Designing a binder for an alphaproteobacterial SPOR domain-containing protein

The target is a SPOR domain-containing protein from Alphaproteobacteria, and the sequence used here may be one domain of it.

Target: MAHPSRHWVQVATGRDLDALKFDWRRLTRRVPDLLGKQKPHVASWGRATRLLAGPFRNEGDARDLASALRAEGLDSFTFTSGDGEEVSEL

Starting binder, a minibinder of 94 residues: HLEEVDPKALKEFFFGFLAEFQKIYLNFHREYEKNGESGEIKREFDKSMQRLLNKFADKANKLGLEPEFDEFLRAFFQNGNFNFEKFFKKLLQQ

The two are predicted to dock like this:
Amino acid sequence: MAHPSRHWVQVATGRDLDALKFDWRRLTRRVPDLLGKQKPHVASWGRATRLLAGPFRNEGDARDLASALRAEGLDSFTFTSGDGEEVSEL
Amino acid sequence: HLEEVDPKALKEFFFGFLAEFQKIYLNFHREYEKNGESGEIKREFDKSMQRLLNKFADKANKLGLEPEFDEFLRAFFQNGNFNFEKFFKKLLQQ
């Protein structure tokens, strides 16, 4: 399977990939210690698009990042992709 | 563009989304408190959200509000202190 199940943190939701690229740059400038080592990824959420930090092998690590982002006032939550669910680098 | 849309209809669109989201979130939270974290509970939340997002994407298309819905989604899902009245005022002034 080219897309194994992995854990992520969803940091934004939208429909326009260029807008999400802008959001990623804004988020990394705001919280460089939390997101500066991460690369942006995207996956479908119905007719919307998830902006994802990750992947994490351990769901706990994703949960820790989501909690740290919430402490900075950034609403975020964990997402676990299923086997075969496409997640692409943005 | 927005000058041609009834402000009451615009508010009803976004309040409709927020009301349905609140129901989904409260159901998720209730299940989480009862059963703890599980893949099944998260997957049900995710599926309910997919239906909501699809429904309102279709509504946005019919009302000509797709850019406004995109801006809302980006603001709503990023901001733990989201304030609808502030968002709505900004939108009407664009």

Every structure and every outcome below is computed; none of it has been tested at the bench, so "stronger" and "weaker" describe how good an interface is predicted to be.

1. Q: Take two positions in the binder's helix 2 and make L53A/D58G. Does this double change make the binder a weaker binder of the target than the reference, which for now is the starting design? A: Yes, weaker, by prediction. In the reference, the binder's L53 lies against the target's W45 and A48, while D58 only grazes the target's R47. In the variant the binder settles in a different pose, where A53 touches the target's F77 and G58 only brushes its R70. Alanine is much smaller than leucine, so a likely reason is lost greasy contact with W45. The two changes came together, though, so neither can be blamed alone. The reference stays.

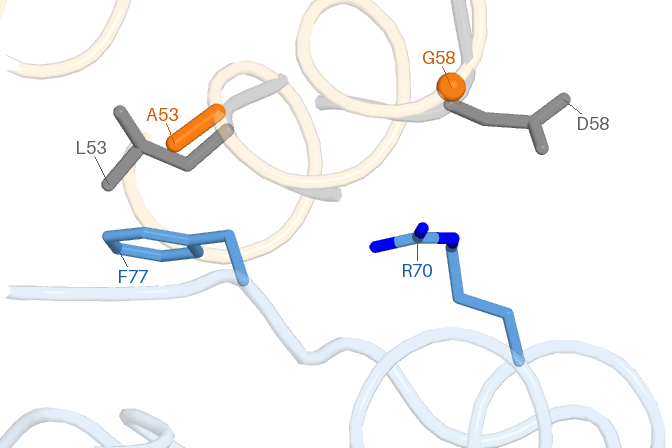
L53A/D58G with the old binder laid onto the new pose, near the target's R70 and F77; old side chains are gray, new ones orange and the target's residues blue. Here and below, any dashes link polar atoms that lie close in one sampled model; the text goes by what most predictions agree on, which may be fewer bonds.

2. Q: Stay in helix 2 and try D46H/L53K. Does this hurt the binder's binding? A: Yes, it is predicted to hurt binding badly. In the reference, the binder's D46 is busy: its backbone and its side chain each hydrogen-bond to the target's W45, it lies against that ring, and it forms a salt bridge with the target's R50. L53 covers W45 and A48. For the variant, the model finds no docking it can trust, so there are no new contacts to read. Histidine does not bring aspartate's firm negative charge to R50, and lysine puts a charge where leucine was greasy; either could contribute. The reference stays.

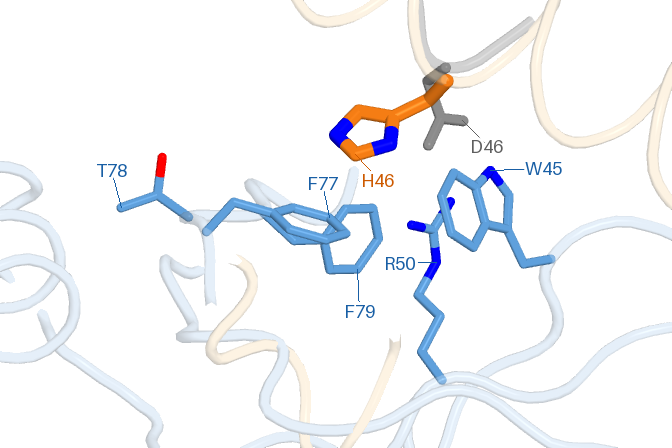
D46H, with the variant laid onto the earlier design's pose, near the target's W45, R50, F77, T78 and F79.

3. Q: Now go to helix 1 of the binder and make Y25K. Does this give better affinity for the target than the reference has? A: No, about equal affinity is predicted. Neither the tyrosine nor the lysine makes a lasting contact with the target. Swapping an aromatic side chain for a charged one is a big chemical change, but here it probably happens too far from the interface to matter. The reference is kept.

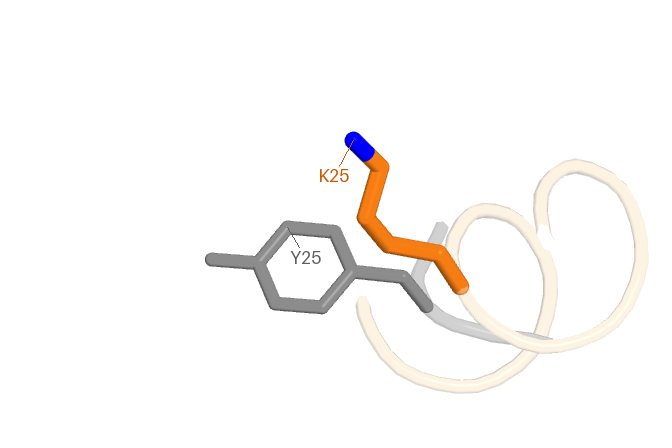
Y25K in helix 1, with no target residue close enough to be drawn.

4. Q: Back in helix 2, consider K42R/L53V. Does this pair make the binder a weaker binder of the target? A: Yes, far weaker, the prediction says. In the reference, the binder's K42 forms a salt bridge with the target's E59 and a hydrogen bond to its T78, while L53 covers W45 and A48. The variant yields no reliable docked arrangement. Arginine keeps the positive charge, so charge alone does not account for the fall. Valine is shorter than leucine and may cover W45 less well, but the pair cannot be separated. The reference stays.

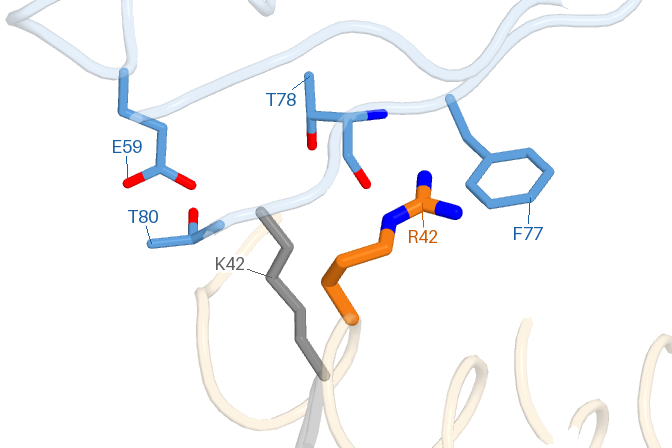
K42R beside the target's E59, F77, T78 and T80.

5. Q: Try F28Y in helix 1 together with G80R in a loop near the end of the binder. Does F28Y/G80R hurt binding? A: No, it is predicted to help, and by a large margin. Position 28 has no steady contact with the target before or after. At position 80, glycine only skims the target's G73 and D75, whereas arginine lies across R70, G73, L74 and D75. The binder's F69 also gains contact with the target's R15. The long arginine probably helps by covering surface that glycine leaves bare, even though it sits near R70, which has the same charge. The contacts point to G80R, but F28Y was never tried alone. Both changes are carried forward in the new reference.

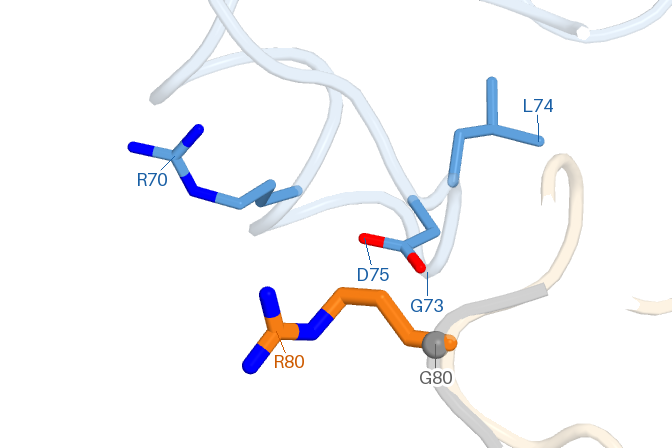
G80R beside the target's R70, G73, L74 and D75.

6. Q: In helix 3 of the binder, make L73Y. Does this variant have better affinity for the target than the reference? A: No, far poorer affinity is predicted. The reference's L73 rests against the target's R15. With tyrosine there, the predicted complex is too uncertain to give contacts. Tyrosine is bulkier than leucine and carries a polar hydroxyl, so it may not fit the space leucine fills. The reference is unchanged.

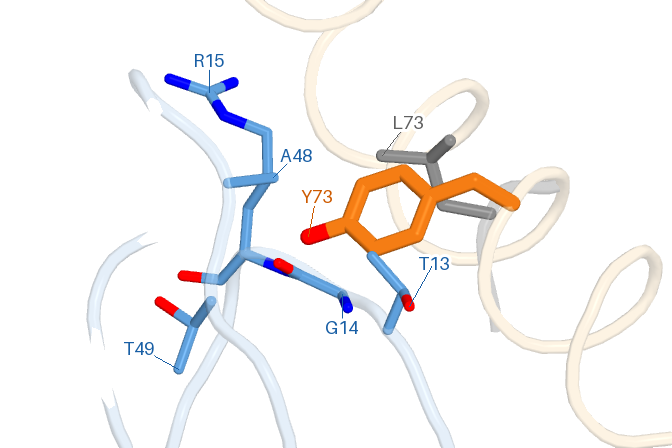
L73Y, with the variant laid onto the earlier design's pose, near the target's T13, G14, R15, A48 and T49.

7. Q: One change in helix 2, M49F. Does it make the binder a weaker binder of the target? A: Yes, far weaker, as modelled. In the reference, M49 lies against the target's W45. One might expect a second aromatic ring to be welcome there, yet the variant has no dependable pose. Phenylalanine is stiffer than methionine, and perhaps it cannot adapt to the space beside W45 as the flexible side chain does. The reference stays.

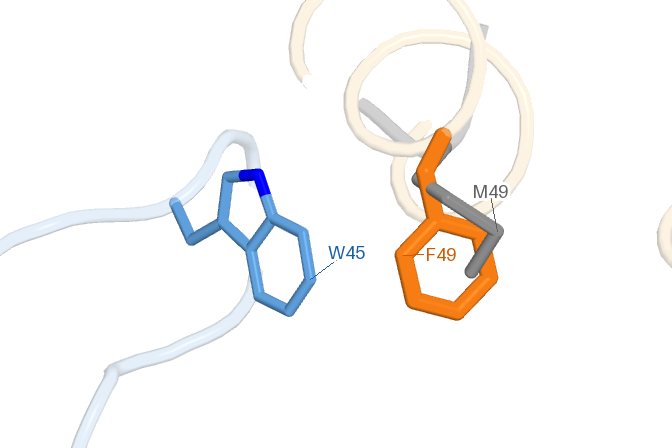
M49F beside the target's W45.

8. Q: Near the end of helix 3, make Q78T. Does this hurt the binder's binding? A: No, it is predicted to help. The binder's Q78 hydrogen-bonds to the target's D23 and R26, and its backbone pairs with the backbone of D75. Threonine gives up the bonds to D23 and R26, makes one to the backbone of the target's V11, and keeps the backbone pairing with D75. So a simple count of hydrogen bonds would not foretell this gain. Perhaps the smaller polar side chain fits more easily here. Q78T joins the reference.

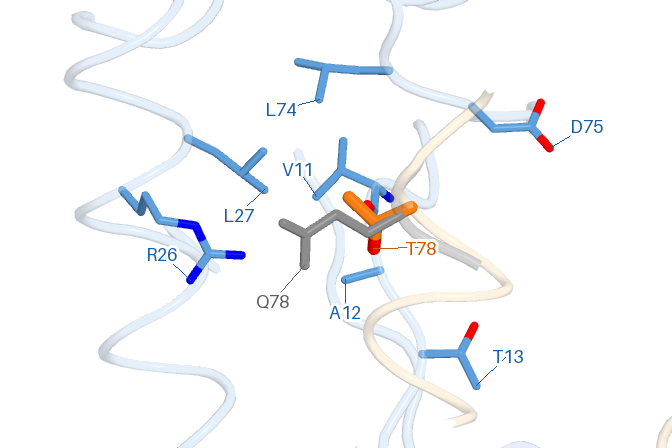
Q78T beside the target's V11, A12, T13, R26, L27, L74 and D75.

9. Q: Take F77L in helix 3 with N79A in the loop just after it. Does F77L/N79A give better affinity than the reference has? A: No, far poorer affinity is predicted. The binder's F77 sits against the target's T13 and W45, while N79 makes only slight contact with G73 and D75. The variant leaves no trustworthy placement on the target. Leucine is greasy but has no aromatic ring to set against W45, which may be the larger loss; the joint test cannot prove it. The reference stays.

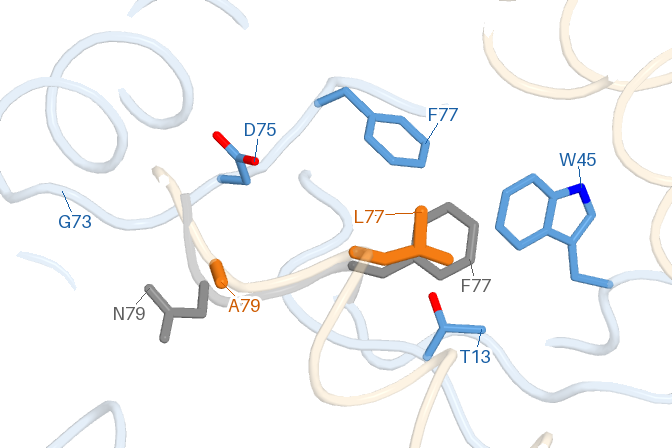
F77L/N79A near the target's T13, W45, G73, D75 and F77.

10. Q: Return to helix 2 with D46N/M49L. Does this make the binder a weaker binder of the target? A: Yes, weaker, by prediction. The reference's D46 bonds to W45 and forms a salt bridge with R50, and M49 also touches W45. In the variant the pose shifts: N46 now lies against the target's T13 and G14, and L49 against T13. Asparagine is close to aspartate in size but has no charge, so it cannot keep the salt bridge with R50. How much M49L adds is unknown. The reference stays.

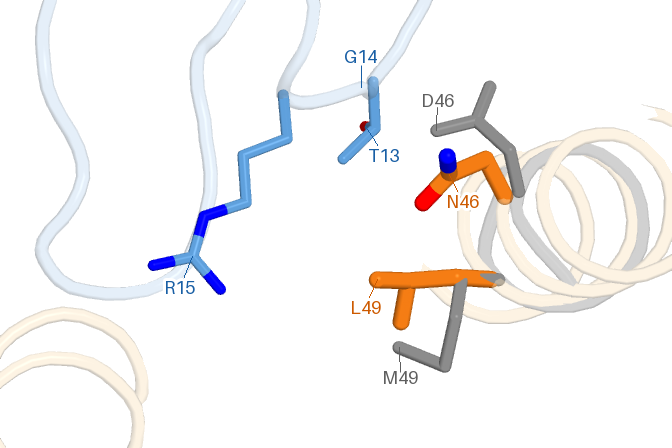
D46N/M49L, with the old binder laid onto the new pose, near the target's T13, G14 and R15.

11. Q: Change only K42N in helix 2. Does this hurt binding? A: Yes, it is expected to hurt binding. In the current reference, the binder's K42 hydrogen-bonds to the target's T78. N42 has no steady contact, and the binder's own T78 also loses its bond to the backbone of the target's V11. Asparagine is shorter than lysine and uncharged, so it probably cannot reach what lysine reached. The reference is kept.

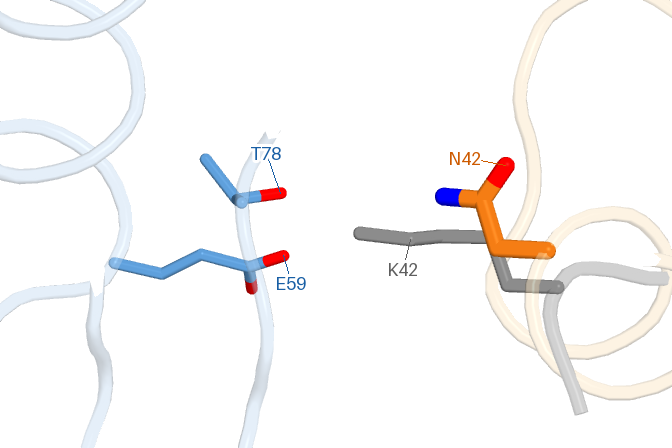
K42N near the target's E59 and T78.

12. Q: Combine N54E in helix 2 with F77T in helix 3. Does N54E/F77T give better affinity than the reference has? A: No, far poorer affinity is predicted. In the reference, the N54 side chain hydrogen-bonds to the backbone of the target's R47 and rests on G46 and R47, while F77 covers T13 and W45. No clear docking emerges for the variant. Threonine is small and lacks a ring, so it likely leaves W45 poorly covered. N54E has no test of its own, so its share stays open. The reference stays.

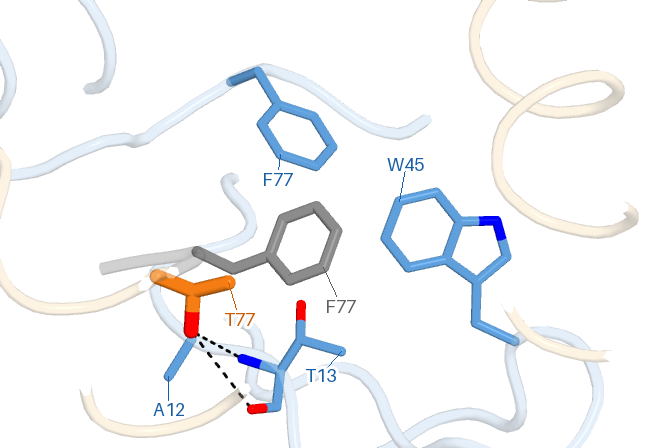
F77T near the target's A12, T13, W45 and F77.

13. Q: Position 46 once more, alone this time: D46I. Does it make the binder a weaker binder of the target? A: Yes, far weaker, according to the model. The aspartate's side chain bonds to W45 and pairs with the positive R50. Isoleucine can do neither, and the variant has no settled pose. A greasy side chain facing an arginine is a likely reason. The reference stays.

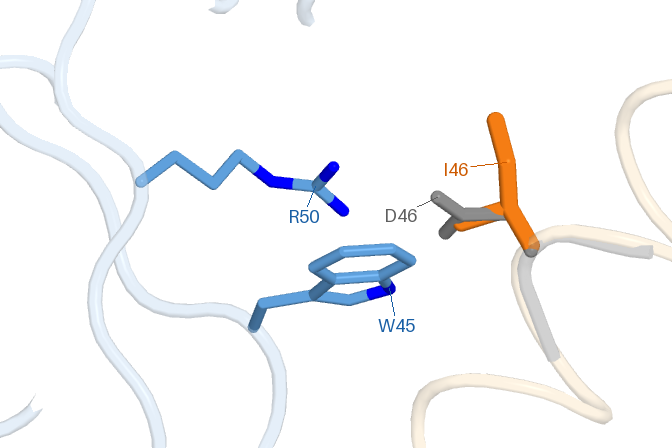
D46I, with the variant laid onto the earlier design's pose, near the target's W45 and R50.

14. Q: Put L73S in helix 3 together with R80Y in the loop. Does L73S/R80Y hurt the binder's binding? A: Yes, it is predicted to hurt binding badly. The reference's L73 touches the target's R15. Its R80 hydrogen-bonds to the backbone of R70, pairs backbone to backbone with G73, and lies on G73 and D75. The variant's position on the target cannot be pinned down. Serine is small and polar, so it probably covers R15 less well than leucine, but the loss of R80 could matter as much. The reference stays.

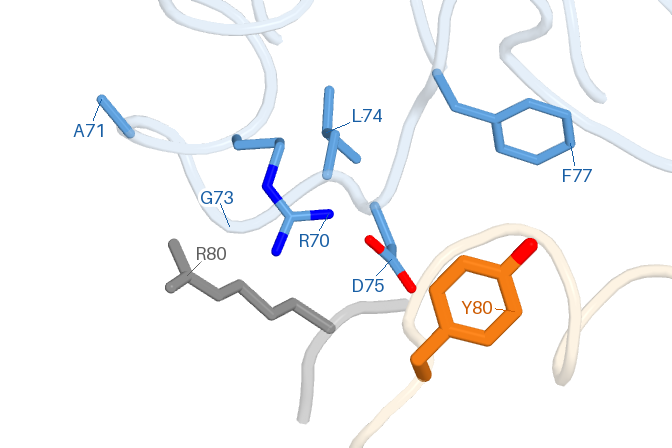
R80Y, with the variant laid onto the earlier design's pose, near the target's R70, A71, G73, L74, D75 and F77.

15. Q: Bring back Y25K in helix 1 and add N61D in helix 2. Does Y25K/N61D give better affinity than the reference has? A: Yes, better affinity is predicted. Position 25 still has no steady contact. N61 had none either, but D61 forms a salt bridge with the target's R15, a sensible match of opposite charges. The binder's D70 also gains contact with the target's D16, while its T78 loses the bond to the backbone of V11. Y25K alone made little difference in the starting design, which leans the credit towards N61D without settling it. Both changes enter the reference.

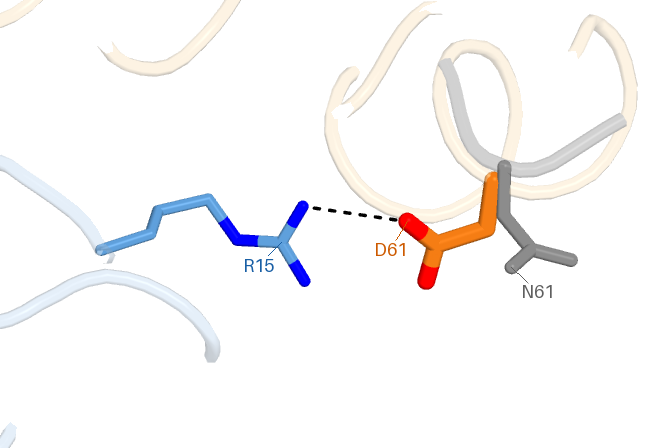
N61D beside the target's R15.

16. Q: Two more changes in helix 2, E40A/Q50K. Does this pair make the binder a weaker binder of the target? A: No, predicted binding is unchanged. Position 40 has no steady contact before or after, and both Q50 and K50 lie against the target's W45 and G46. Lysine is long enough to cover the same two residues, which may be why little changes. The reference stays as it is.

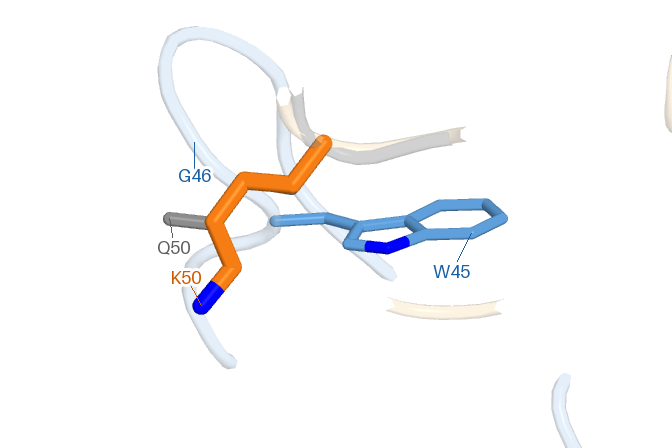
Q50K beside the target's W45 and G46.

17. Q: Now Q50D/L53F, again in helix 2. Does this hurt the binder's binding? A: Yes, it is predicted to hurt binding badly. This time there is a pose to inspect. F53 still covers the target's W45 and A48, and D50 bonds to the backbone of G46 but no longer touches W45. The harm shows next door: D46 loses its side-chain bond to W45 and its contact with that ring, and K42 loses its bond to the backbone of the target's T78. The bulkier phenylalanine may push its neighbours out of place, but the contacts do not fully explain so large a drop. The reference stays.

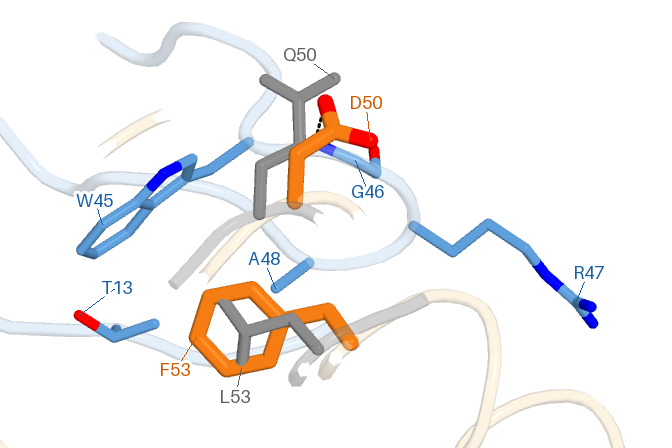
L53F/Q50D near the target's T13, W45, G46, R47 and A48.

18. Q: Finally, D70S/R74K in helix 3. Does it give better affinity than the reference has? A: No, far poorer affinity is predicted. The reference's D70 side chain bonds to the backbone of the target's R15 and D16. R74 forms a salt bridge with D23, lies on G14, A19 and L20, and pairs backbone to backbone with T13. The variant gives no firm pose. Lysine keeps the positive charge, so losing charge at position 74 is not the answer; serine's shorter, uncharged side chain may fail to replace D70. The pair leaves that open, and the reference stands.

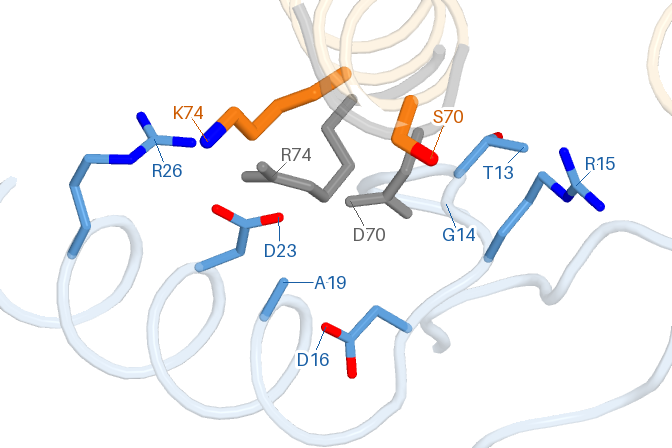
R74K/D70S near the target's T13, G14, R15, D16, A19, D23 and R26.

The best design overall is therefore the starting binder with Y25K, F28Y, N61D, Q78T and G80R, and it is predicted to be far better than the start.

Final binder: HLEEVDPKALKEFFFGFLAEFQKIKLNYHREYEKNGESGEIKREFDKSMQRLLNKFADKADKLGLEPEFDEFLRAFFTNRNFNFEKFFKKLLQQ

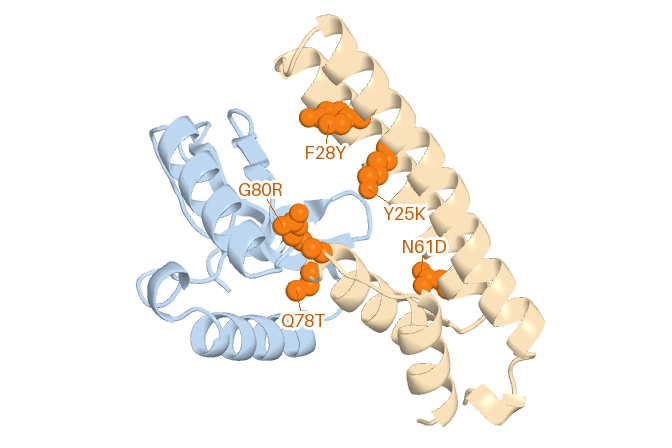
The whole final complex, with the target pale blue, the binder pale orange and the side chains that differ from the start shown as orange spheres.

So what does this target want from a binder? The predictions favor a helix 2 that covers the target's W45 with fitted, mostly greasy side chains. Keep M49, since phenylalanine alone fails there. Keep L53 too: alanine, lysine, valine and phenylalanine all appear in losing variants, though always with a second change. Beside them, position 46 wants a negative charge facing R50; histidine, asparagine and isoleucine all do worse, and isoleucine does so alone. Position 42 favors lysine, while position 50 seems to tolerate lysine in place of glutamine.

In helix 3, the predictions favor an aromatic F77 against T13 and W45, and a leucine at 73 against R15. D70 and R74 look worth keeping, though they were only changed together. A small polar threonine suits position 78. Around the edge, an aspartate at 61 can meet R15, and a long arginine at 80 can cover the stretch from R70 to D75, with the caution that each arrived with a partner change. What to avoid is trimming or overfilling the surface around W45, or removing the negative charge that faces R50. Changes at positions that never touch the target, such as 25, are predicted to matter little.